The starting design was a 77-residue minibinder that laid its strands against the head-to-tail stopper of Corynebacterium. All structures and outcomes described here were computed, not measured in experiments.

Target sequence: MIWQTPLRVVKAGREPDPYNPKGGKLTLDPDNGATLQDEEFLVECQPVELAEDTAAGTRVHTRTSWQVITRPGAHIDGLDATDGVLVDGIDGVLEIVGEIGRVNHDRLGHDEFTVTRWEG

Starting design: SHNFNVTVYFEDGVYFVLVFLKGFGVLMLAVPEDVEVEDVFDDPDKYYLSKRFLKLSREAQRDAIRAAKRALRRARQ

A model of the two together, with the target as the first chain:
Amino acid sequence: MIWQTPLRVVKAGREPDPYNPKGGKLTLDPDNGATLQDEEFLVECQPVELAEDTAAGTRVHTRTSWQVITRPGAHIDGLDATDGVLVDGIDGVLEIVGEIGRVNHDRLGHDEFTVTRWEG
Amino acid sequence: SHNFNVTVYFEDGVYFVLVFLKGFGVLMLAVPEDVEVEDVFDDPDKYYLSKRFLKLSREAQRDAIRAAKRALRRARQ
């Protein structure tokens, strides 16, 4: 079934740091500085391949990634490329790769973006 | 021939069709049930062509459209 996968936004935050009162590094861990939002979005989530070039030349590393596409007429307002998501059926927080495609179209407007495992 | 995946979703009298290439969405349709399949691409409000679609060869673009139409016809049976 298409557009039936629940997704929740994880707003990026900062780790507590006892030696720095302004906070530590950016995190997507909702147990350690990030915020898991309550709102669920129903999305389509498809596995994709992202090719990465190595510094050593021609080798390409493929990492497990997905494209997320919201329903026609639905946008995830306020989602930022530094944020993450939890997607039903995929373990762990996923980070956004690249920019969020915000498609403006009268009938078919939606958001689309690529995610991969956050290795925080 | 290209390896397109196509899914169809029906809600409130409208068929939504999504065409993927290697998991990336390339083409999306919104087709009311009373609109003929051959008329869909006459109205720009009924389809969206992604940047990935626009970079495809003319043959691949034609194949994506054909796959979308085929899936829509099957869903209407």
């Amino acid at each position: 079934m298409i557009w039936q996968t629940p997704l929740r936004v994880v707003k990026a935050g900062r780790e507590p740091d006892p030696y720095n009162p302004k906070g530590g590094k950016l995190t997507l861990d909702p147990d350690n500085g990030a915020t898991l939002q309550d709102e669920e979005f129903l999305v389509e989530c498809q596995p994709v391949e992202l090719a990465e070039d190595t510094a050593a030349g021609t080798r390409v590393h493929t990492r497990t990634s997905w494209q997320v596409i919201t329903r026609p007429g639905a946008h995830i307002d306020g989602l930022d490329a530094t944020d993450g998501v939890l997607v039903d059926g995929i373990d762990g927080v996923l980070e956004i790769v690249g920019e969020i495609g915000r498609v403006n179209h009268d009938r078919l407007g939606h958001d689309e973006f690529t995610v991969t495992r956050w290795e925080g | 021939s290209h390896n397109f995946n196509v899914t169809v979703y029906f809600e409130d009298g409208v068929y939504f069709v999504l065409v993927f290439l290697k998991g990336f969405g390339v083409l999306m349709l919104a087709v009311p049930e009373d609109v003929e399949v051959e008329d869909v691409f006459d109205d720009p409000d009924k389809y969206y062509l992604s940047k990935r679609f626009l970079k495809l060869s003319r043959e691949a673009q034609r194949d994506a459209i054909r796959a979308a139409k085929r899936a829509l016809r099957r869903a209407r049976q």

The binder's T7, Y9 and L18 gathered around the target's I2, with the last two also reaching W3. Binder F16, M28, A30 and Y48 surrounded target L108, while F20 lay against target Q46 and I69, and F24 against V48 and Q67. The binder's backbone hydrogen-bonded to target Q67 through G25, and to H105 through P44 and Y47. This design was the first baseline.

Introduced into the baseline, N5R+L18I+P44E+R52Y produced a predicted gain in binding. On the binder's first strand, R5 formed a salt bridge with target E44, where asparagine had made no lasting contact. I18 kept leucine's contacts, the binder's own E44 kept the loop's backbone bond, and helical Y52 only grazed the target. Binder E11 and Y48 also gained bonds to target R71 and E112. No single replacement could take the credit, and all four entered the baseline.

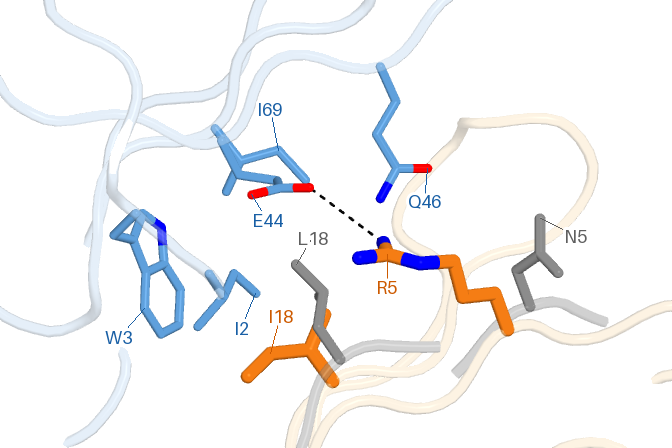
L18I and N5R near target I2, W3 and E44, with old side chains gray, new ones orange and target residues blue. The close-ups each come from a single predicted structure, whose polar contacts are dashed; the discussion ignores those that don't recur across predictions.

Predicted binding strength for E11I+F16L+L29A+Y47L seemed far lower than for the baseline, and the design could not be placed reliably. Isoleucine could not keep the salt bridge to target R71, and leucine offered less surface than F16, which had covered target P72 and L108 from the second strand. The cause remained unresolved.

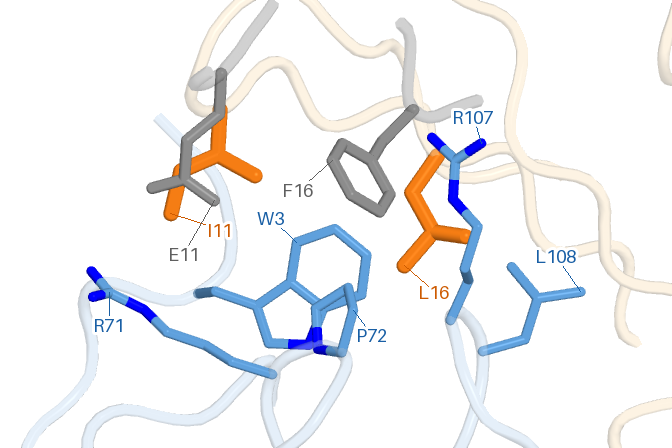
F16L and E11I near target R71, P72 and L108.

Modelled binding under F20Y+G25Y+M28V+P32D was severely impaired. Y20 hydrogen-bonded to target E44, Y25 to H110 and E112, and D32 paired with R107. However, Y20 lost target I2, the shorter V28 lost H110, and binder R5 and Y48 gave up their polar links. New bonds may not repay lost packing, especially when polar groups must shed water to form them.

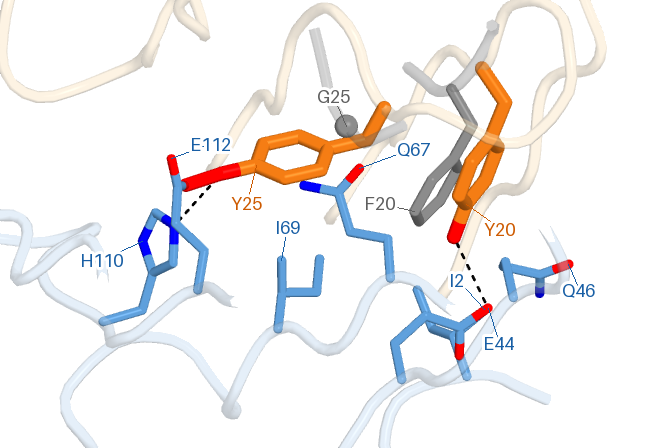
F20Y and G25Y near target E44, Q46, H110 and E112.

R5Y+K22M+A30E+Y52F produced a large predicted loss in binding, leaving no dependable arrangement to inspect. Tyrosine removed the charge that had paired with target E44. On the third strand, glutamate put a charge where the small A30 had nestled against target R107 and L108, plausibly a poor fit despite the nearby arginine.

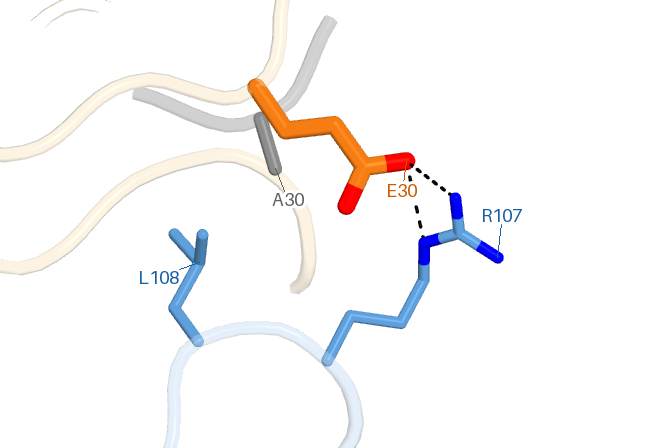
A30E near target R107 and L108.

Computed binding strength for F24W+A30M+P32I+Y47H seemed lower than for the baseline, and the binder shifted. W24 and M30 only skimmed target V48 and L108, against which their smaller predecessors had rested, and H47 lost the backbone bond to H105. New backbone bonds formed to target E49 and Q67, but the added bulk may have unseated the binder.

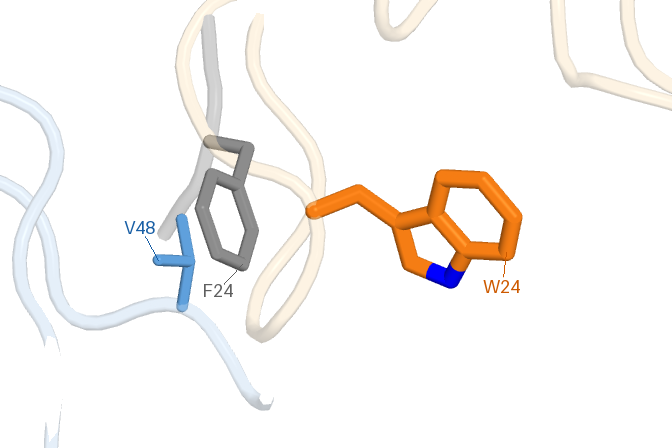
F24W near target V48, with the old binder laid onto the new pose.

Predicted binding under R5Y+I18F+G23E+F24K was strongly impaired. Y5 lost the salt bridge, and K24 abandoned target V48 and Q67. In the preceding loop, E23 reached target V48 but brought its negative charge close to E49. F18 added contact with target P72, while binder F16 lost it. Charges seemed ill suited to the patch around V48.

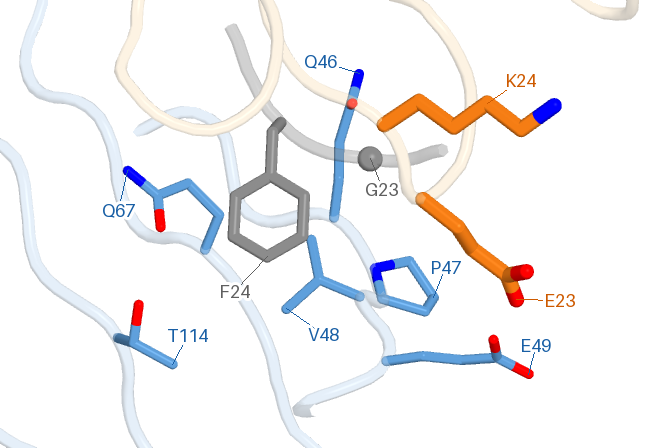
G23E and F24K near target V48, E49 and Q67.

Introduced alone, G25L produced a predicted gain in binding. Glycine on the third strand had scarcely reached target I69. Leucine rested against it and restored the starting design's backbone bond to Q67, while binder M28 regained target W3. A hydrophobic side chain probably filled space that glycine had left empty, and glycine's flexibility also tends to weaken strands. This design became the baseline.

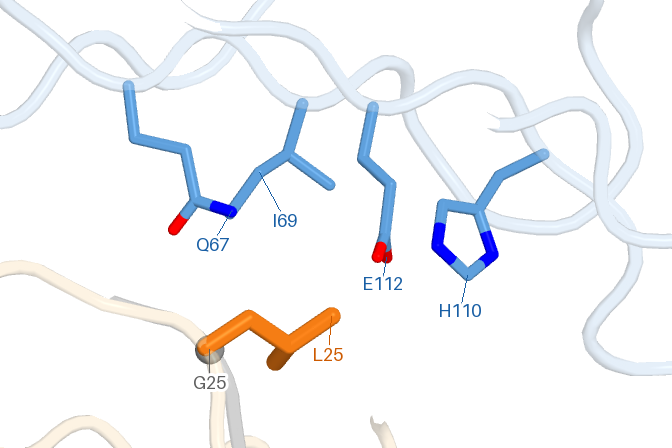
G25L near target Q67 and I69.

Modelled binding strength for E11K+A30S+E44K+Y48V seemed lower than for the baseline. On the fourth strand, V48 touched target H105 and L108 but lost tyrosine's reach to V103, H110 and E112. K11 lost target R71, and S30 kept only L108. Binder K44 retained its bond to target H105, as backbone bonds often can. Shrinking Y48 was a plausible cause, though untested alone.

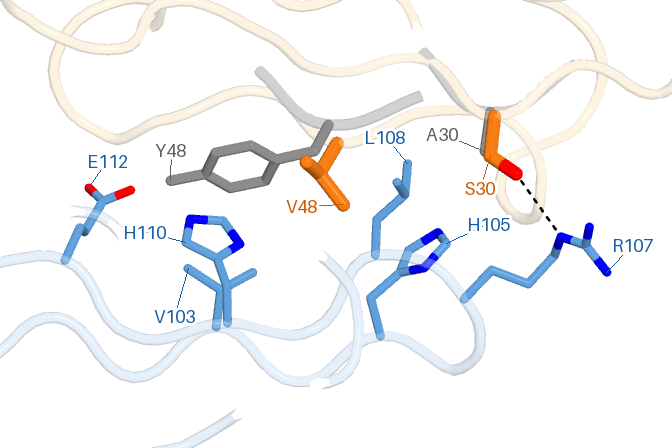
Y48V and A30S near target V103, L108, H110 and E112.

Predicted binding under F20M was essentially preserved. On the second strand, methionine still met target E44, Q46 and I69, losing only I2. A flexible nonpolar chain apparently served about as well as the ring. With no clear gain, the baseline kept F20.

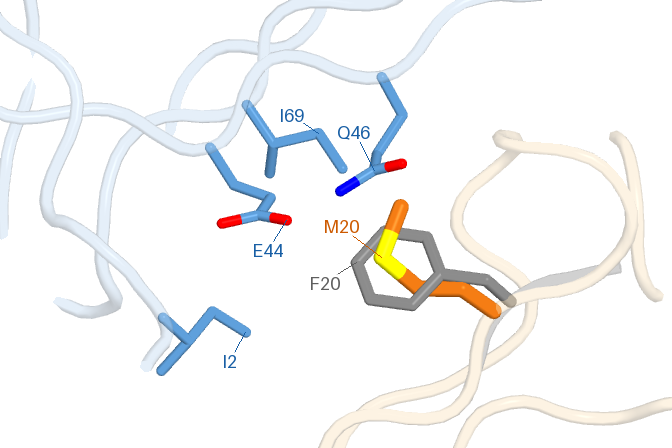
F20M near target I2, E44, Q46 and I69.

E11L+K22L+G23R+S50A produced a steep predicted loss in binding, with no trustworthy placement. Apart from E11, these binder positions lay in loops and had only brushed the target, so the old contacts explained little. Glycine can adopt backbone angles that arginine disfavors, and G23R may have strained its turn.

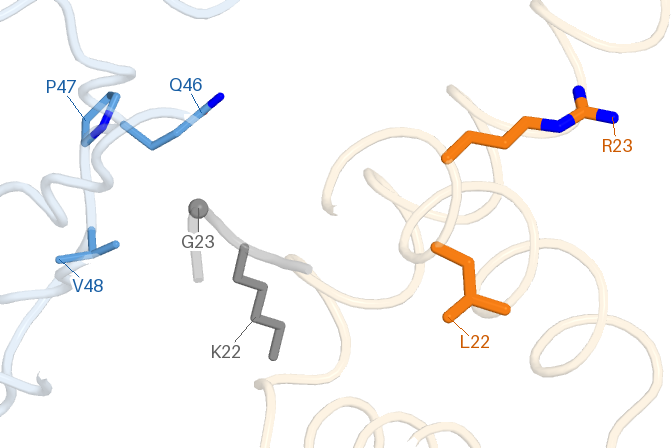
G23R and K22L near target Q46, P47 and V48, with the variant laid onto the earlier design's pose.

Computed binding strength for Y9I+F24Y+L25Y+A30T seemed much lower than for the baseline. I9 lost tyrosine's hydrogen bond to target W3, while Y24 and T30 kept their predecessors' contacts. Y25 again bonded to target H110 and E112, and again binder Y48 lost E112. The two tyrosines may have competed for one partner.

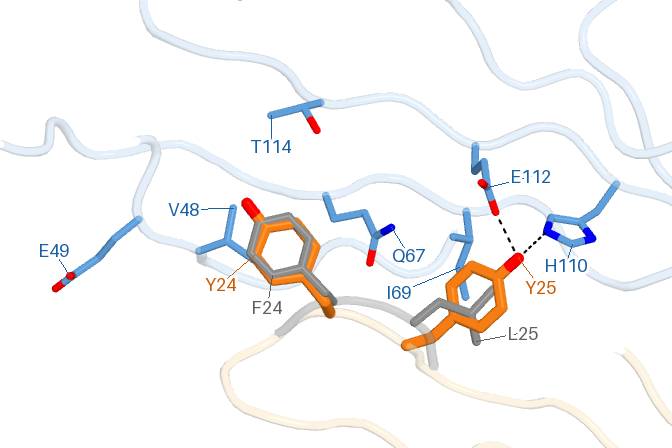
L25Y and F24Y near target V48, Q67, H110 and E112.

Modelled binding under E11Q was about unchanged. The neutral amide on the first strand made no lasting contact, so the salt bridge to target R71 appeared dispensable, as exposed ion pairs often are. Its loss alone was therefore unlikely to explain the earlier setbacks. The baseline kept E11.

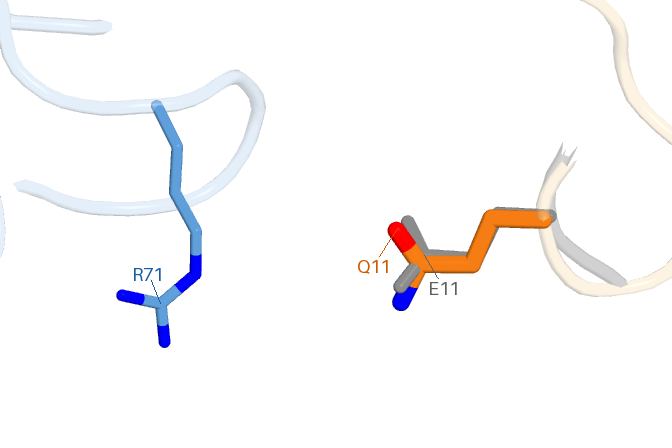
E11Q near target R71.

E11D produced no net change in predicted binding. The shorter acid also lost target R71, while binder D45 gained a salt bridge with R107. Neither change appeared to matter much, and the baseline stood.

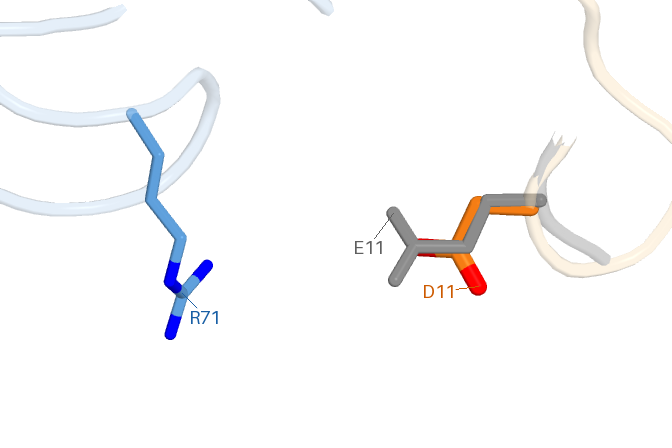
E11D near target R71.

Predicted binding strength for F16Y+F24L+M28K+L29F seemed far below the baseline's, and the binder's position was uncertain. From the third strand, M28 had spanned target W3, P72, L108 and H110. Burying lysine there would probably be costly, and Y16 added a polar hydroxyl beside the same patch.

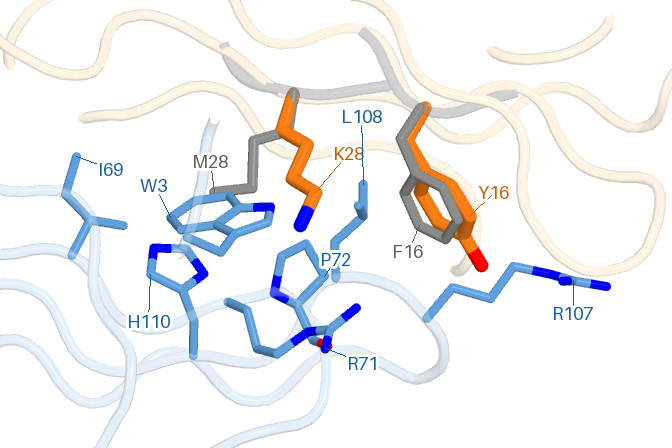
M28K and F16Y near target W3, P72, L108 and H110.

Computed binding under F24L alone was preserved. Leucine held target V48 and reached Q67, and binder K22 gained a backbone bond to target E49, although F20 lost target E44. The position apparently needed no aromatic ring, which pointed suspicion at the previous design's other replacements. The baseline kept F24.

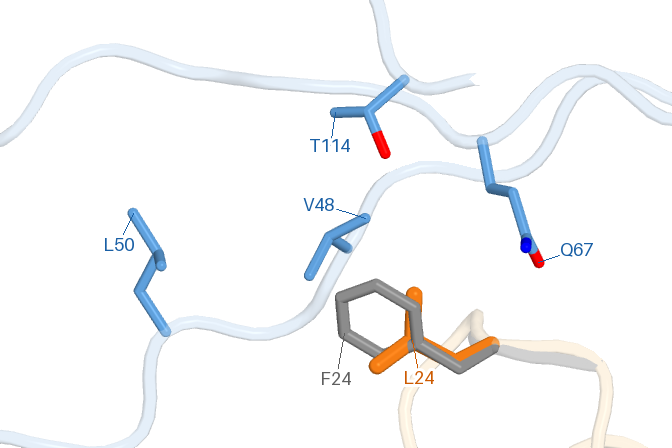
F24L near target V48 and Q67.

E11R+D45V+Y48W+Y52F produced a large predicted loss in binding. V45 removed an acid from beside target D106, which should have eased repulsion. W48 still covered target V103, L108 and H110 but lost the bond to E112, and neither R11 nor F52 engaged the target. Binder Y9 and M28 also lost contacts, suggesting that the larger ring may have disturbed the wider fit.

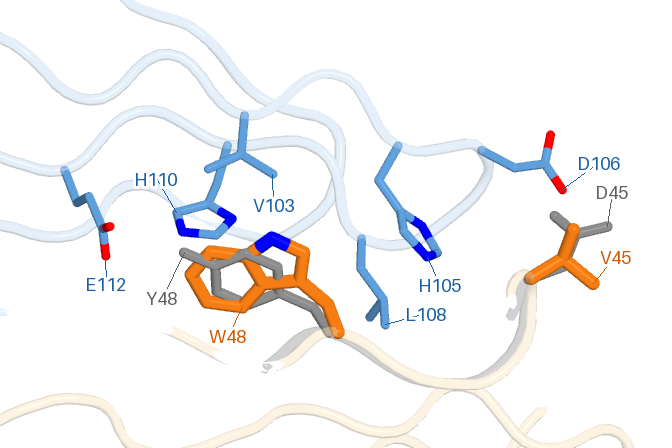
Y48W and D45V near target H105, D106, H110 and E112.

Modelled binding strength for F20Y+A30I+D45H+Y48Q seemed far lower than for the baseline, and no credible complex emerged. Glutamine removed the ring that had covered target V103, L108 and H110, while isoleucine added bulk beside R107 and L108. Either could have contributed.

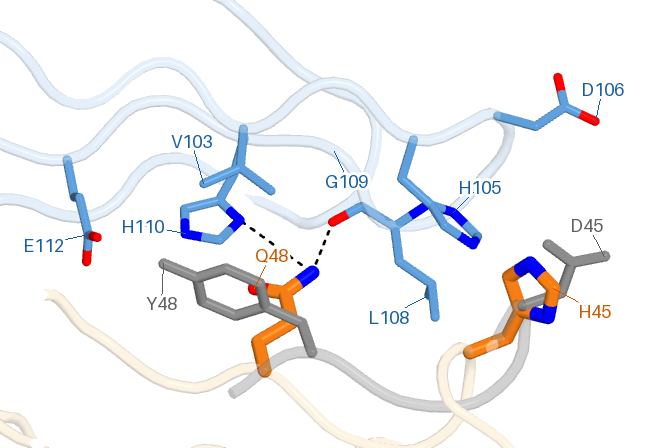
Y48Q and D45H near target V103, D106, L108 and H110.

Predicted binding under E11A+K22N+L25P+A30G was heavily impaired. P25 still touched target I69 but lost the backbone bond to Q67. Proline has no amide hydrogen and distorts strands, making it a likely contributor. G30 traded side-chain packing for a backbone bond to target R107, N22 remained peripheral, and binder T7 and Y9 loosened their hold on target I2 and W3.

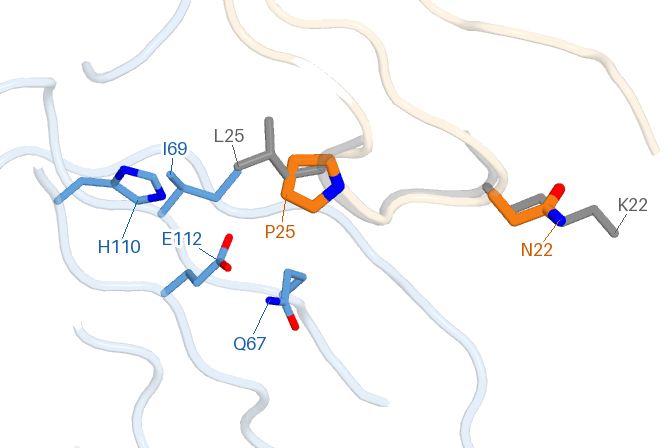
L25P and K22N near target Q67 and I69.

The best design overall carried N5R+L18I+G25L+P44E+R52Y. It was predicted to bind far better than the start, with a confidently modelled interface, although the R5 salt bridge was not among its final contacts.

Final design: SHNFRVTVYFEDGVYFVIVFLKGFLVLMLAVPEDVEVEDVFDDEDKYYLSKYFLKLSREAQRDAIRAAKRALRRARQ

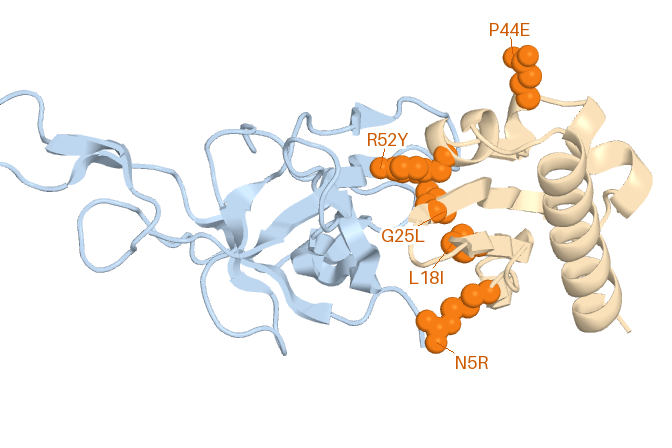
The whole final complex, with the target pale blue, the binder pale orange and side chains that differ from the start as orange spheres.

For this target, the predictions favored a largely nonpolar face secured by backbone bonds. The clearest preference was leucine at binder position 25, covering target I69 while its backbone bonded to Q67. Binder T7, Y9 and I18 covered the target's I2 and W3 patch, while F16, M28 and a small A30 enclosed L108. Binder Y48 supplied both a ring for target V103, L108 and H110 and a hydrogen bond to E112, and the backbone at 44 and 47 held target H105. Binder positions 20 and 24 accepted either phenylalanine or a nonpolar chain, methionine and leucine respectively, and position 11 did not need its charge.

The predictions disfavored designs with charges at binder positions 23, 24, 28 or 30, tyrosine at 20 or 25, proline at 25, extra bulk at 30, or any tested substitute for Y48. Those warnings all came from combined replacements, so they were less certain than the preference for leucine at 25.